# A Lysine-Rich Patch Beside a Greasy Chain End

The target is a DUF1801 domain-containing protein from Chitinophaga, and the sequence shown may be just one domain of it. The binder is a nanobody, numbered sequentially along the chain shown.

The site poses a mixed chemical problem. Target residues Lys68, Lys73 and Lys113 carry positive charge, Glu49 and Glu70 carry negative charge, and Leu71, Ile114, Met115 and Ala117 offer nonpolar surface. A binder has to satisfy the charges without spoiling the greasy contacts.

Target sequence: MANKIDEFVTKLKHPLKAEIEEAIKIIRGASNDLDEDVKWGGPSFDYKEPMATMNPRITDYVVFIFHKGELIKDKSGLLEPAPKGKAYLKLHSMKEIKDNKMNIQNIVKTWIKIMNA

Starting binder sequence: DVQLQASGGGSVQAGGSLRLSCVASQNVLEFEFMGWYRQVPGSQRERVALIVDGHTLIAGSVEGRFTISRDNAKNSIYLQMNNLKPEDSAVYYCRASSDDDYWGQGTQVTVSS

Predicted structure:
Amino acid sequence: MANKIDEFVTKLKHPLKAEIEEAIKIIRGASNDLDEDVKWGGPSFDYKEPMATMNPRITDYVVFIFHKGELIKDKSGLLEPAPKGKAYLKLHSMKEIKDNKMNIQNIVKTWIKIMNA
Amino acid sequence: DVQLQASGGGSVQAGGSLRLSCVASQNVLEFEFMGWYRQVPGSQRERVALIVDGHTLIAGSVEGRFTISRDNAKNSIYLQMNNLKPEDSAVYYCRASSDDDYWGQGTQVTVSS
């Protein structure tokens, strides 16, 4: 396997594995220019700088930590402010993930716009 | 028409400090973002610092040494440059962006050994 996120997720034991796979697919679908890696023990997405990392140790929901999420103006309200300029994207079900596909992709596209400024 | 007036450049010795100022002719809250960029001859213009919706982004090459700030009452942004190094020598430009892009004239910063 050439992709580190796919290798990590293949081995992952998580009650929300299907939800994690769908969320990753949605994030990938926002742009062909994201760099993918496994950092800090989780799937990580970068564009010019680190964008988001999934925390696989949380089992009640799927969570992506946006490392500089305060920079992302998000009209959907999905991003929850967190300490030190971070933000959380918390996704509690497959229905929530699929219903918010466009909103998740807009968050990613906004990060790319800021990084290209 | 938006005007940006940059000032505060000059010559300093390595380890010194400078503060750049950029005054906008309109309310700075109307811009999506503002920032500082620099360019040396023969190189691409490099983003140094950005303010987006009140939050700041600092280039890794100057993190810990440079700080960007905004004074809404004075319609200004600033770049505080500490512990300056010769590689910081460049023309520094302020930028304000919304639907249109606006650039200041540039101010020369020269850091000698």

In the starting model, binder Glu32 forms a salt bridge with target Lys113. Phe33, Tyr37 and Leu50 rest against Ala117, Val52 against Ile114, and Leu57 against Leu71. His55 hydrogen-bonds to Glu70, and Arg47 hydrogen-bonds to the backbone of Met115 and Ala117.

All structures and binding effects here are computed, and none has been tested in the laboratory. Each step is compared with the reference, the best design so far.

## 1. Asp101Ser

Problem: Asp101 sits in CDR3 and has no steady contact with the target. Any predicted binding penalty from Asp101Ser?

Solution: None; the prediction is a bonus, and the mutation enters the reference. Ser101 makes no steady contact either. The visible change is at Phe33, which now also reaches target Lys113 and Ile114. The contacts don't show how a change at 101 brings this about.

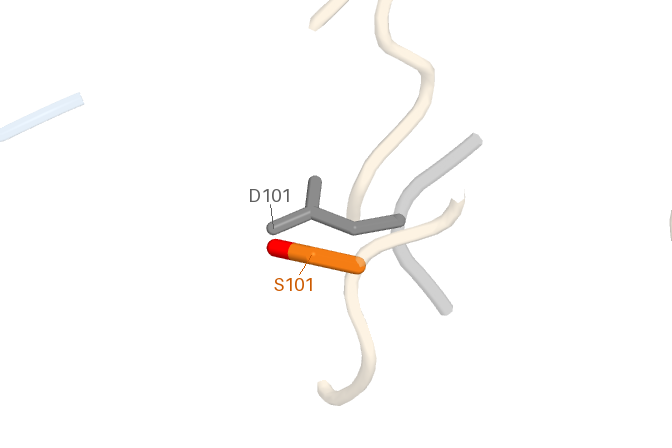
Close-up of Asp101Ser, old side chain gray and new one orange; target residues would be blue, but none is close enough to be drawn. Here and below, any dashes link polar atoms that lie close in one sampled model; the text follows the consensus of the predictions, so the two can differ.

## 2. Gly54Asp

Problem: Gly54, in CDR2, has no steady target contact, and its neighbor is Asp53. Would the Gly54Asp variant bind the target less well than the reference?

Solution: Yes, less well, by prediction; the reference stays. Asp54 itself finds no steady partner. Asp53 gains a salt bridge with target Lys73, and the backbones of Leu29 and Phe31 hydrogen-bond to the same lysine. But Arg47 loses its bond to the Met115 backbone, and Val52 loses Ile114. Perhaps the new polar contacts don't repay those losses.

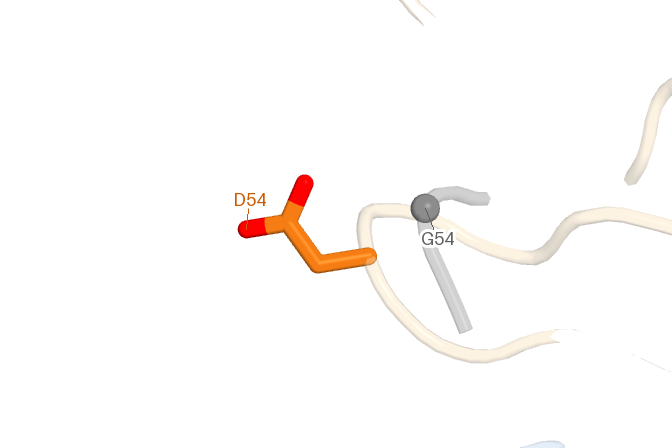
Close-up of Gly54Asp; no target residue is close enough to be drawn.

## 3. Phe33Tyr

Problem: Phe33, in CDR1, lies against target Lys113, Ile114 and Ala117. True or false: Phe33Tyr strengthens predicted binding to the target.

Solution: False; binding is predicted to get weaker, and Phe33 stays. Tyr33 keeps Lys113 and Ala117 but loses Ile114. A likely reason is that tyrosine's added hydroxyl makes the ring more polar, which suits a nonpolar neighbor less well.

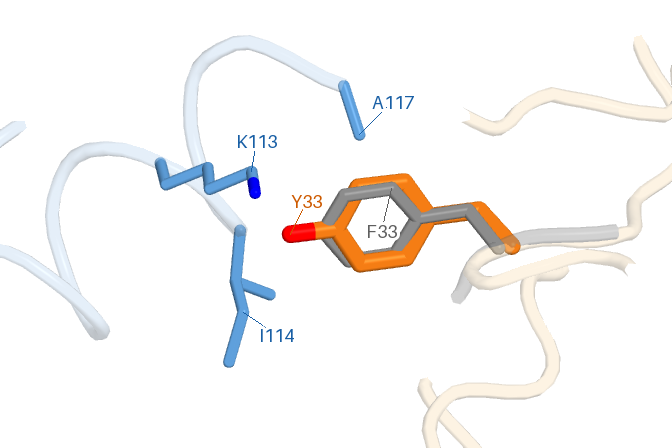
Close-up of Phe33Tyr with target Lys113, Ile114 and Ala117.

## 4. Glu32Pro, Phe33Tyr, Leu50Met and Thr56Gly

Problem: Glu32 pairs with target Lys113, Phe33 covers Lys113, Ile114 and Ala117, Leu50 touches Ala117, and Thr56 only grazes Leu71. Any predicted penalty from changing all four?

Solution: Yes, a large one, and the reference is unchanged. The model no longer places the binder reliably, so no new contacts can be read. Proline cannot replace glutamate's charge opposite Lys113, which probably contributes, but the four mutations' shares cannot be separated.

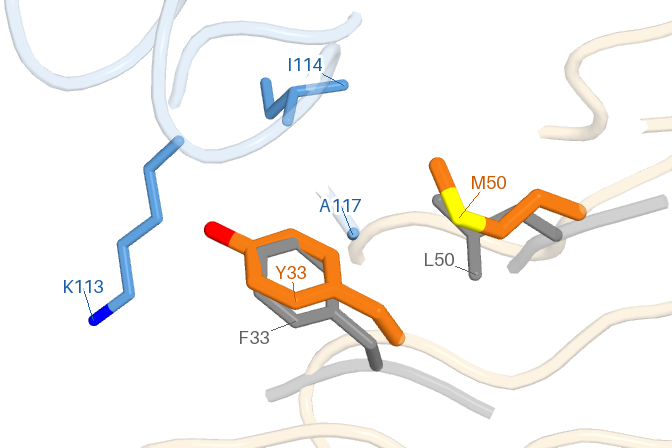
Close-up of Phe33Tyr and Leu50Met with target Lys113, Ile114 and Ala117.

## 5. Asp53Pro

Problem: Asp53, in CDR2, makes only slight contact with target Lys73. Would the Asp53Pro variant bind the target less well than the reference?

Solution: Yes, far less well, by prediction, so Asp53 stays. The modeled pose is again unreliable. Losing so slight a contact hardly explains so large a drop. Proline's rigidity may disturb the loop, though the contacts cannot confirm it.

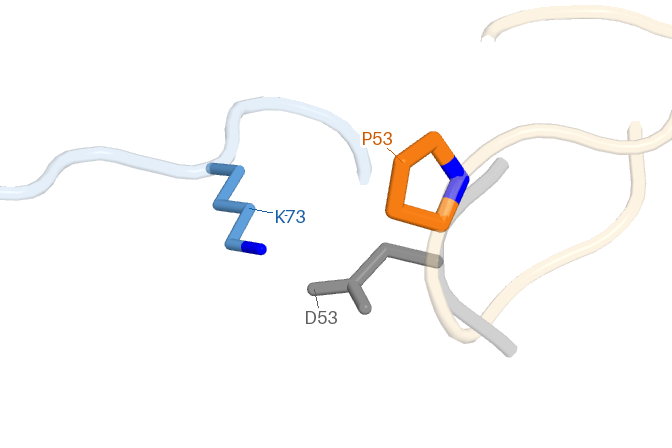
Close-up of Asp53Pro with target Lys73.

## 6. Val28Ile, Glu30Gln, Met34Leu and His55Ser

Problem: The first three positions, all in CDR1, have no steady target contact. His55, in CDR2, hydrogen-bonds to target Glu70 and lies against it. True or false: this set strengthens predicted binding.

Solution: True; binding is predicted to improve, and all four mutations join the reference. Ser55 still touches Glu70 but gives up the hydrogen bond, while the other three remain without steady contact. The contacts therefore don't explain the gain, and no single mutation can claim it.

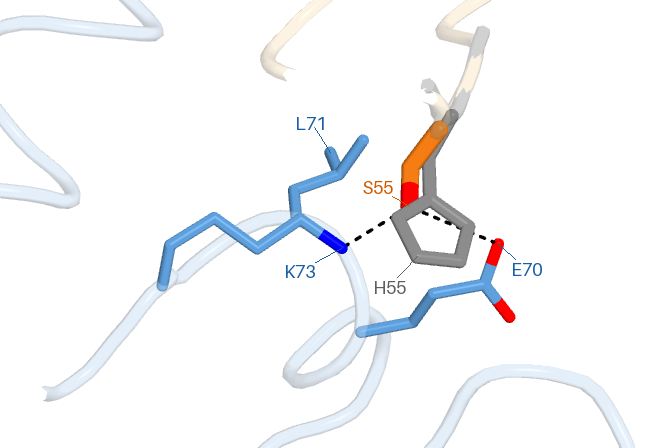
Close-up of His55Ser with target Glu70, Leu71 and Lys73.

## 7. Glu32Trp, Phe33Lys and Arg95Ile

Problem: Glu32 holds target Lys113 by charge, Phe33 covers Lys113, Ile114 and Ala117, and Arg95, in CDR3, grazes Ala117. Any predicted penalty from this trio?

Solution: Yes, a large one; the reference stands. No dependable pose emerges. A likely contributor is charge: the set removes the negative partner of Lys113 and adds a positive lysine nearby. The separate effects remain unknown.

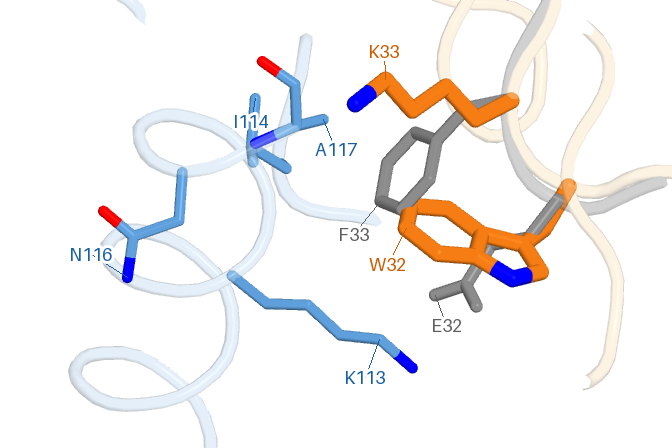
Close-up of Phe33Lys and Glu32Trp, laid onto the earlier design's pose, with target Lys113, Ile114, Asn116 and Ala117.

## 8. Leu57Glu

Problem: Leu57, in CDR2, rests against target Lys68 and Leu71. Would the Leu57Glu variant bind the target less well than the reference?

Solution: Yes, far less well, by prediction, so Leu57 remains. Glu57 does form a salt bridge with Lys68 and still touches Leu71, but it also comes close to target Glu49, and Arg47 loses its bond to the Met115 backbone. Repulsion between the two negative charges probably outweighs the new salt bridge.

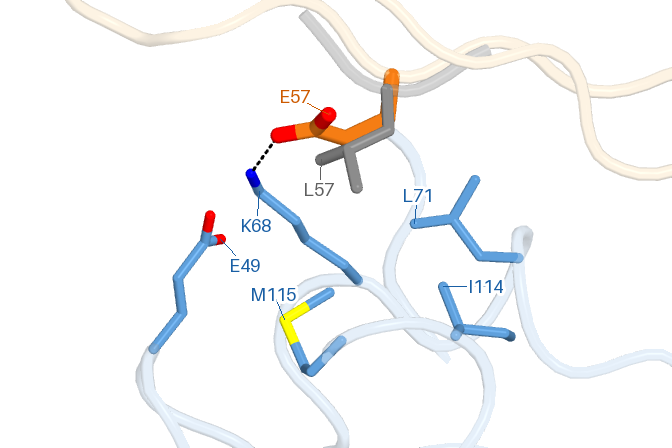
Close-up of Leu57Glu with target Glu49, Lys68, Leu71, Ile114 and Met115.

## 9. Ser55His, Ser97Val and Ser101Asp

Problem: Ser55 touches target Glu70, while Ser97 and Ser101, both in CDR3, have no steady contact. Two of these mutations restore starting residues. True or false: the set strengthens predicted binding.

Solution: False; binding is predicted to weaken, and the reference keeps its three serines. His55 regains the hydrogen bond to Glu70, yet Leu57 loses Lys68. Val97 and Asp101 find no steady partner. The contacts don't reveal which mutation is responsible.

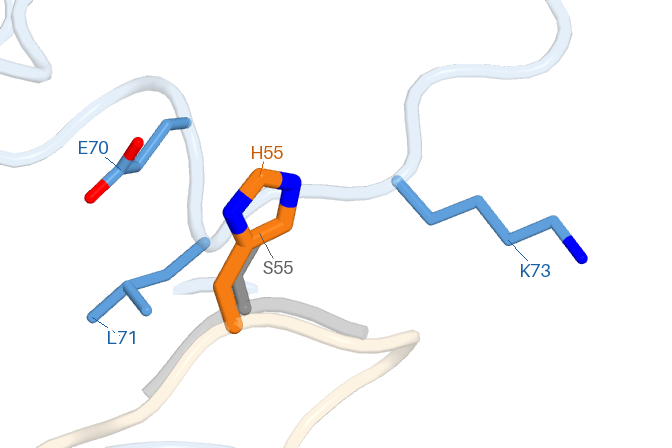
Close-up of Ser55His with target Glu70, Leu71 and Lys73.

## 10. Asp53Gly

Problem: Asp53 now lies against target Lys73. Any predicted penalty from Asp53Gly?

Solution: None, and no bonus either: predicted binding is about the same, and the reference keeps Asp53. Gly53 has no steady contact, so the touch on Lys73 seems to matter little here.

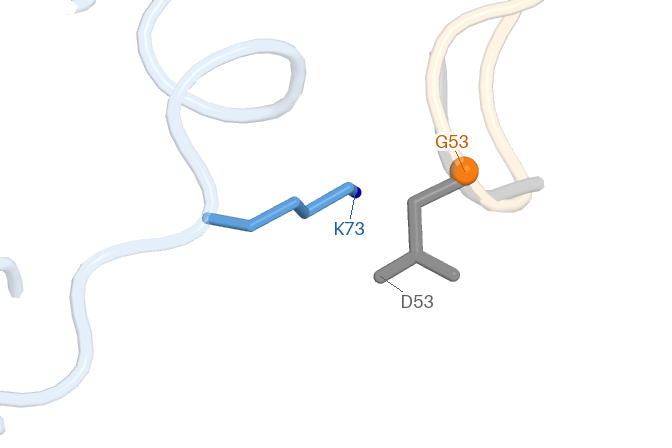
Close-up of Asp53Gly with target Lys73.

## 11. Asp53Gly, Gly54Asp and Ser97Ile

Problem: Asp53 touches target Lys73, while Gly54 and Ser97 have no steady contact. The first two mutations in effect move the acid one place along the loop. Would this variant bind the target less well than the reference?

Solution: No, it is predicted to bind better, and all three mutations enter the reference. Asp54 forms a salt bridge with Lys73, Ile97 rests against Ala117, and Gly53 only grazes Lys73. Opposite charges and a nonpolar match plausibly help, but the trio's effects aren't separated.

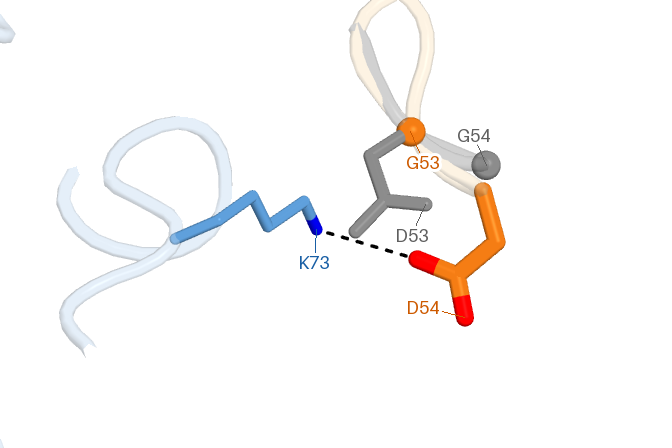
Close-up of Asp53Gly and Gly54Asp with target Lys73.

## 12. Asp100Asn

Problem: Asp100, in CDR3, has no steady target contact. True or false: Asp100Asn strengthens predicted binding.

Solution: False; predicted binding is essentially unchanged, and Asp100 stays. Asn100 makes no steady contact either, which fits a position that has little direct say at the interface.

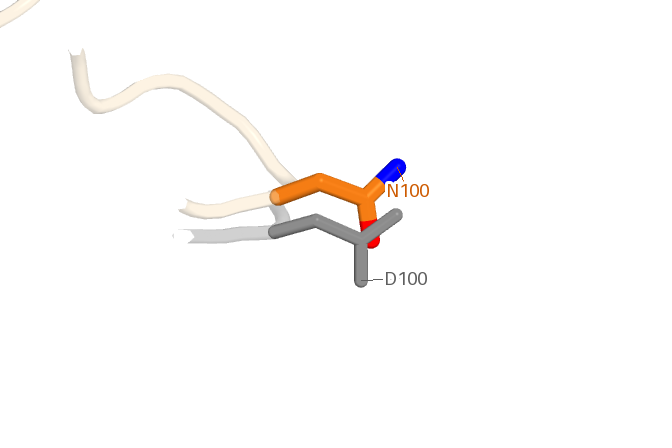
Close-up of Asp100Asn; no target residue is close enough to be drawn.

## 13. Arg95Thr

Problem: Arg95 makes a slight contact with target Ala117. Any predicted penalty from Arg95Thr?

Solution: Yes, a penalty, so Arg95 stays. Thr95 has no steady contact, and Leu50 loses Ala117, although Tyr37 gains a hydrogen bond to the Ala117 backbone. Threonine's smaller size may cost contact around Ala117.

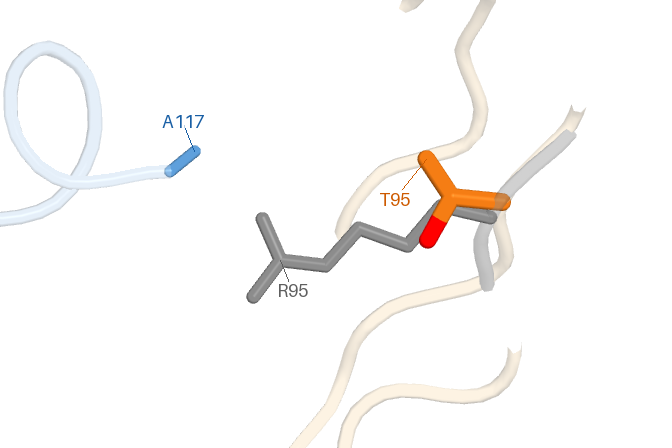
Close-up of Arg95Thr with target Ala117.

## 14. Val52Ile, Ser55Gly and Asp100Asn

Problem: Val52 touches target Ile114. Ser55 touches Glu70 and, in the current reference, hydrogen-bonds to Lys73. Asp100 has no steady contact. Would this variant bind the target less well than the reference?

Solution: Yes, less well, by prediction; the reference holds. Ile52 keeps Ile114 and adds Leu71, but Gly55 merely grazes Leu71, and Asp54 loses its salt bridge with Lys73. Glycine has no side chain to replace serine's polar contacts, a likely part of the loss. Asp100Asn alone is neutral in step 12.

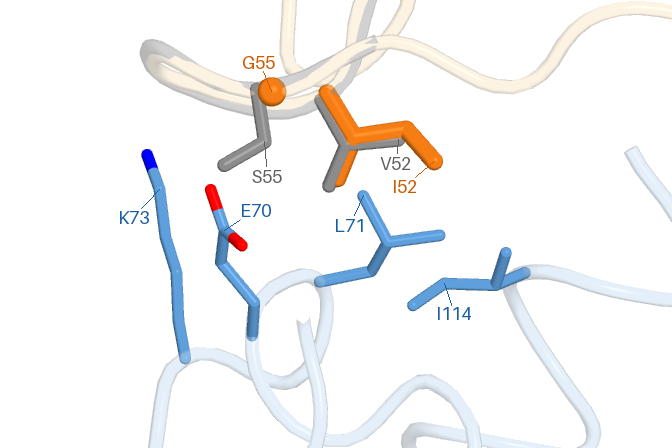
Close-up of Val52Ile and Ser55Gly with target Glu70, Leu71, Lys73 and Ile114.

## 15. Val52Ile, Ser55His and Ile97Glu

Problem: Val52 touches target Ile114, Ser55 engages Glu70 and Lys73, and Ile97 rests against Ala117. True or false: this set strengthens predicted binding.

Solution: False; binding is predicted to weaken, and nothing is carried forward. Ile52 again adds Leu71, and His55 bonds to Glu70 and touches Leu71. However, the Lys73 bonds of residues 54 and 55 disappear, and Glu97 only grazes Ala117. A charged side chain probably suits that nonpolar spot poorly, though the blame is shared.

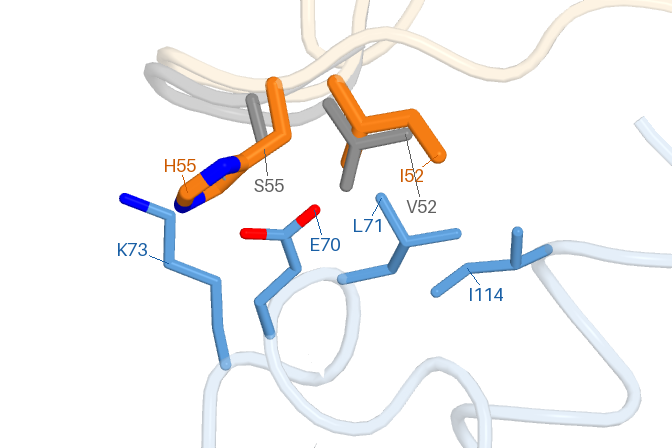
Close-up of Ser55His and Val52Ile with target Glu70, Leu71, Lys73 and Ile114.

## 16. Phe33Leu, Val52Ile and Gly53Ala

Problem: Phe33 covers target Lys113, Ile114 and Ala117, Val52 touches Ile114, and Gly53 grazes Lys73. Any predicted penalty from these three together?

Solution: Yes, a penalty, and the reference stays. Ile52 gains Leu71 and Lys73, and Ala53 now rests against Lys73. But Leu33 only skims Lys113 and Ala117 and misses Ile114, while Leu50 loses Ala117. Leucine's smaller, non-aromatic side chain may cover this patch less well.

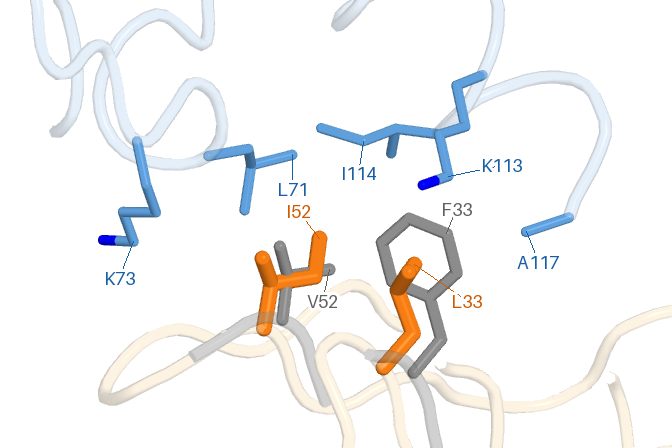
Close-up of Val52Ile and Phe33Leu with target Leu71, Lys73, Lys113, Ile114 and Ala117.

## The design that remains

The overall best is the reference set in step 11, predicted to bind far better than the start. It carries Val28Ile, Glu30Gln, Met34Leu, Asp53Gly, Gly54Asp, His55Ser, Ser97Ile and Asp101Ser.

Final binder sequence: DVQLQASGGGSVQAGGSLRLSCVASQNILQFEFLGWYRQVPGSQRERVALIVGDSTLIAGSVEGRFTISRDNAKNSIYLQMNNLKPEDSAVYYCRAISDDSYWGQGTQVTVSS

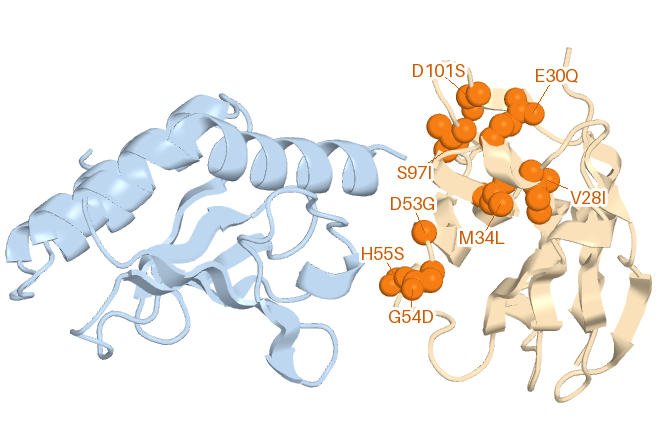
The whole final complex, target pale blue and binder pale orange, with side chains that differ from the start as orange spheres.

## What does this target want from a binder?

The predictions favor a nonpolar aromatic at binder position 33, over Lys113, Ile114 and Ala117. Tyrosine alone weakens binding there, and leucine and lysine appear only in losing sets. They also favor a nonpolar residue at 57, beside Leu71, where glutamate is costly.

An acid at 32 suits Lys113, although its replacements were tried only alongside other mutations. An acid at 54 can pair with Lys73 when 53 is glycine; with Asp53 still present, it does worse. Position 53 tolerates glycine but not proline.

Serine at 55 and isoleucine at 97 belong to the best design, but their individual worth is unproven. Arg95 is better kept than replaced by threonine. Isoleucine at 52 adds contacts, yet appears only in losing sets, so its own effect is open. Leu50, Tyr37 and Arg47 also serve the chain end, though none is tested alone.

Away from direct contact, serine is favored over aspartate at 101, while 100 accepts aspartate or asparagine. Above all, the predictions advise against counting contacts: a new salt bridge or hydrogen bond can still accompany weaker binding when it brings like charges together or costs nonpolar cover.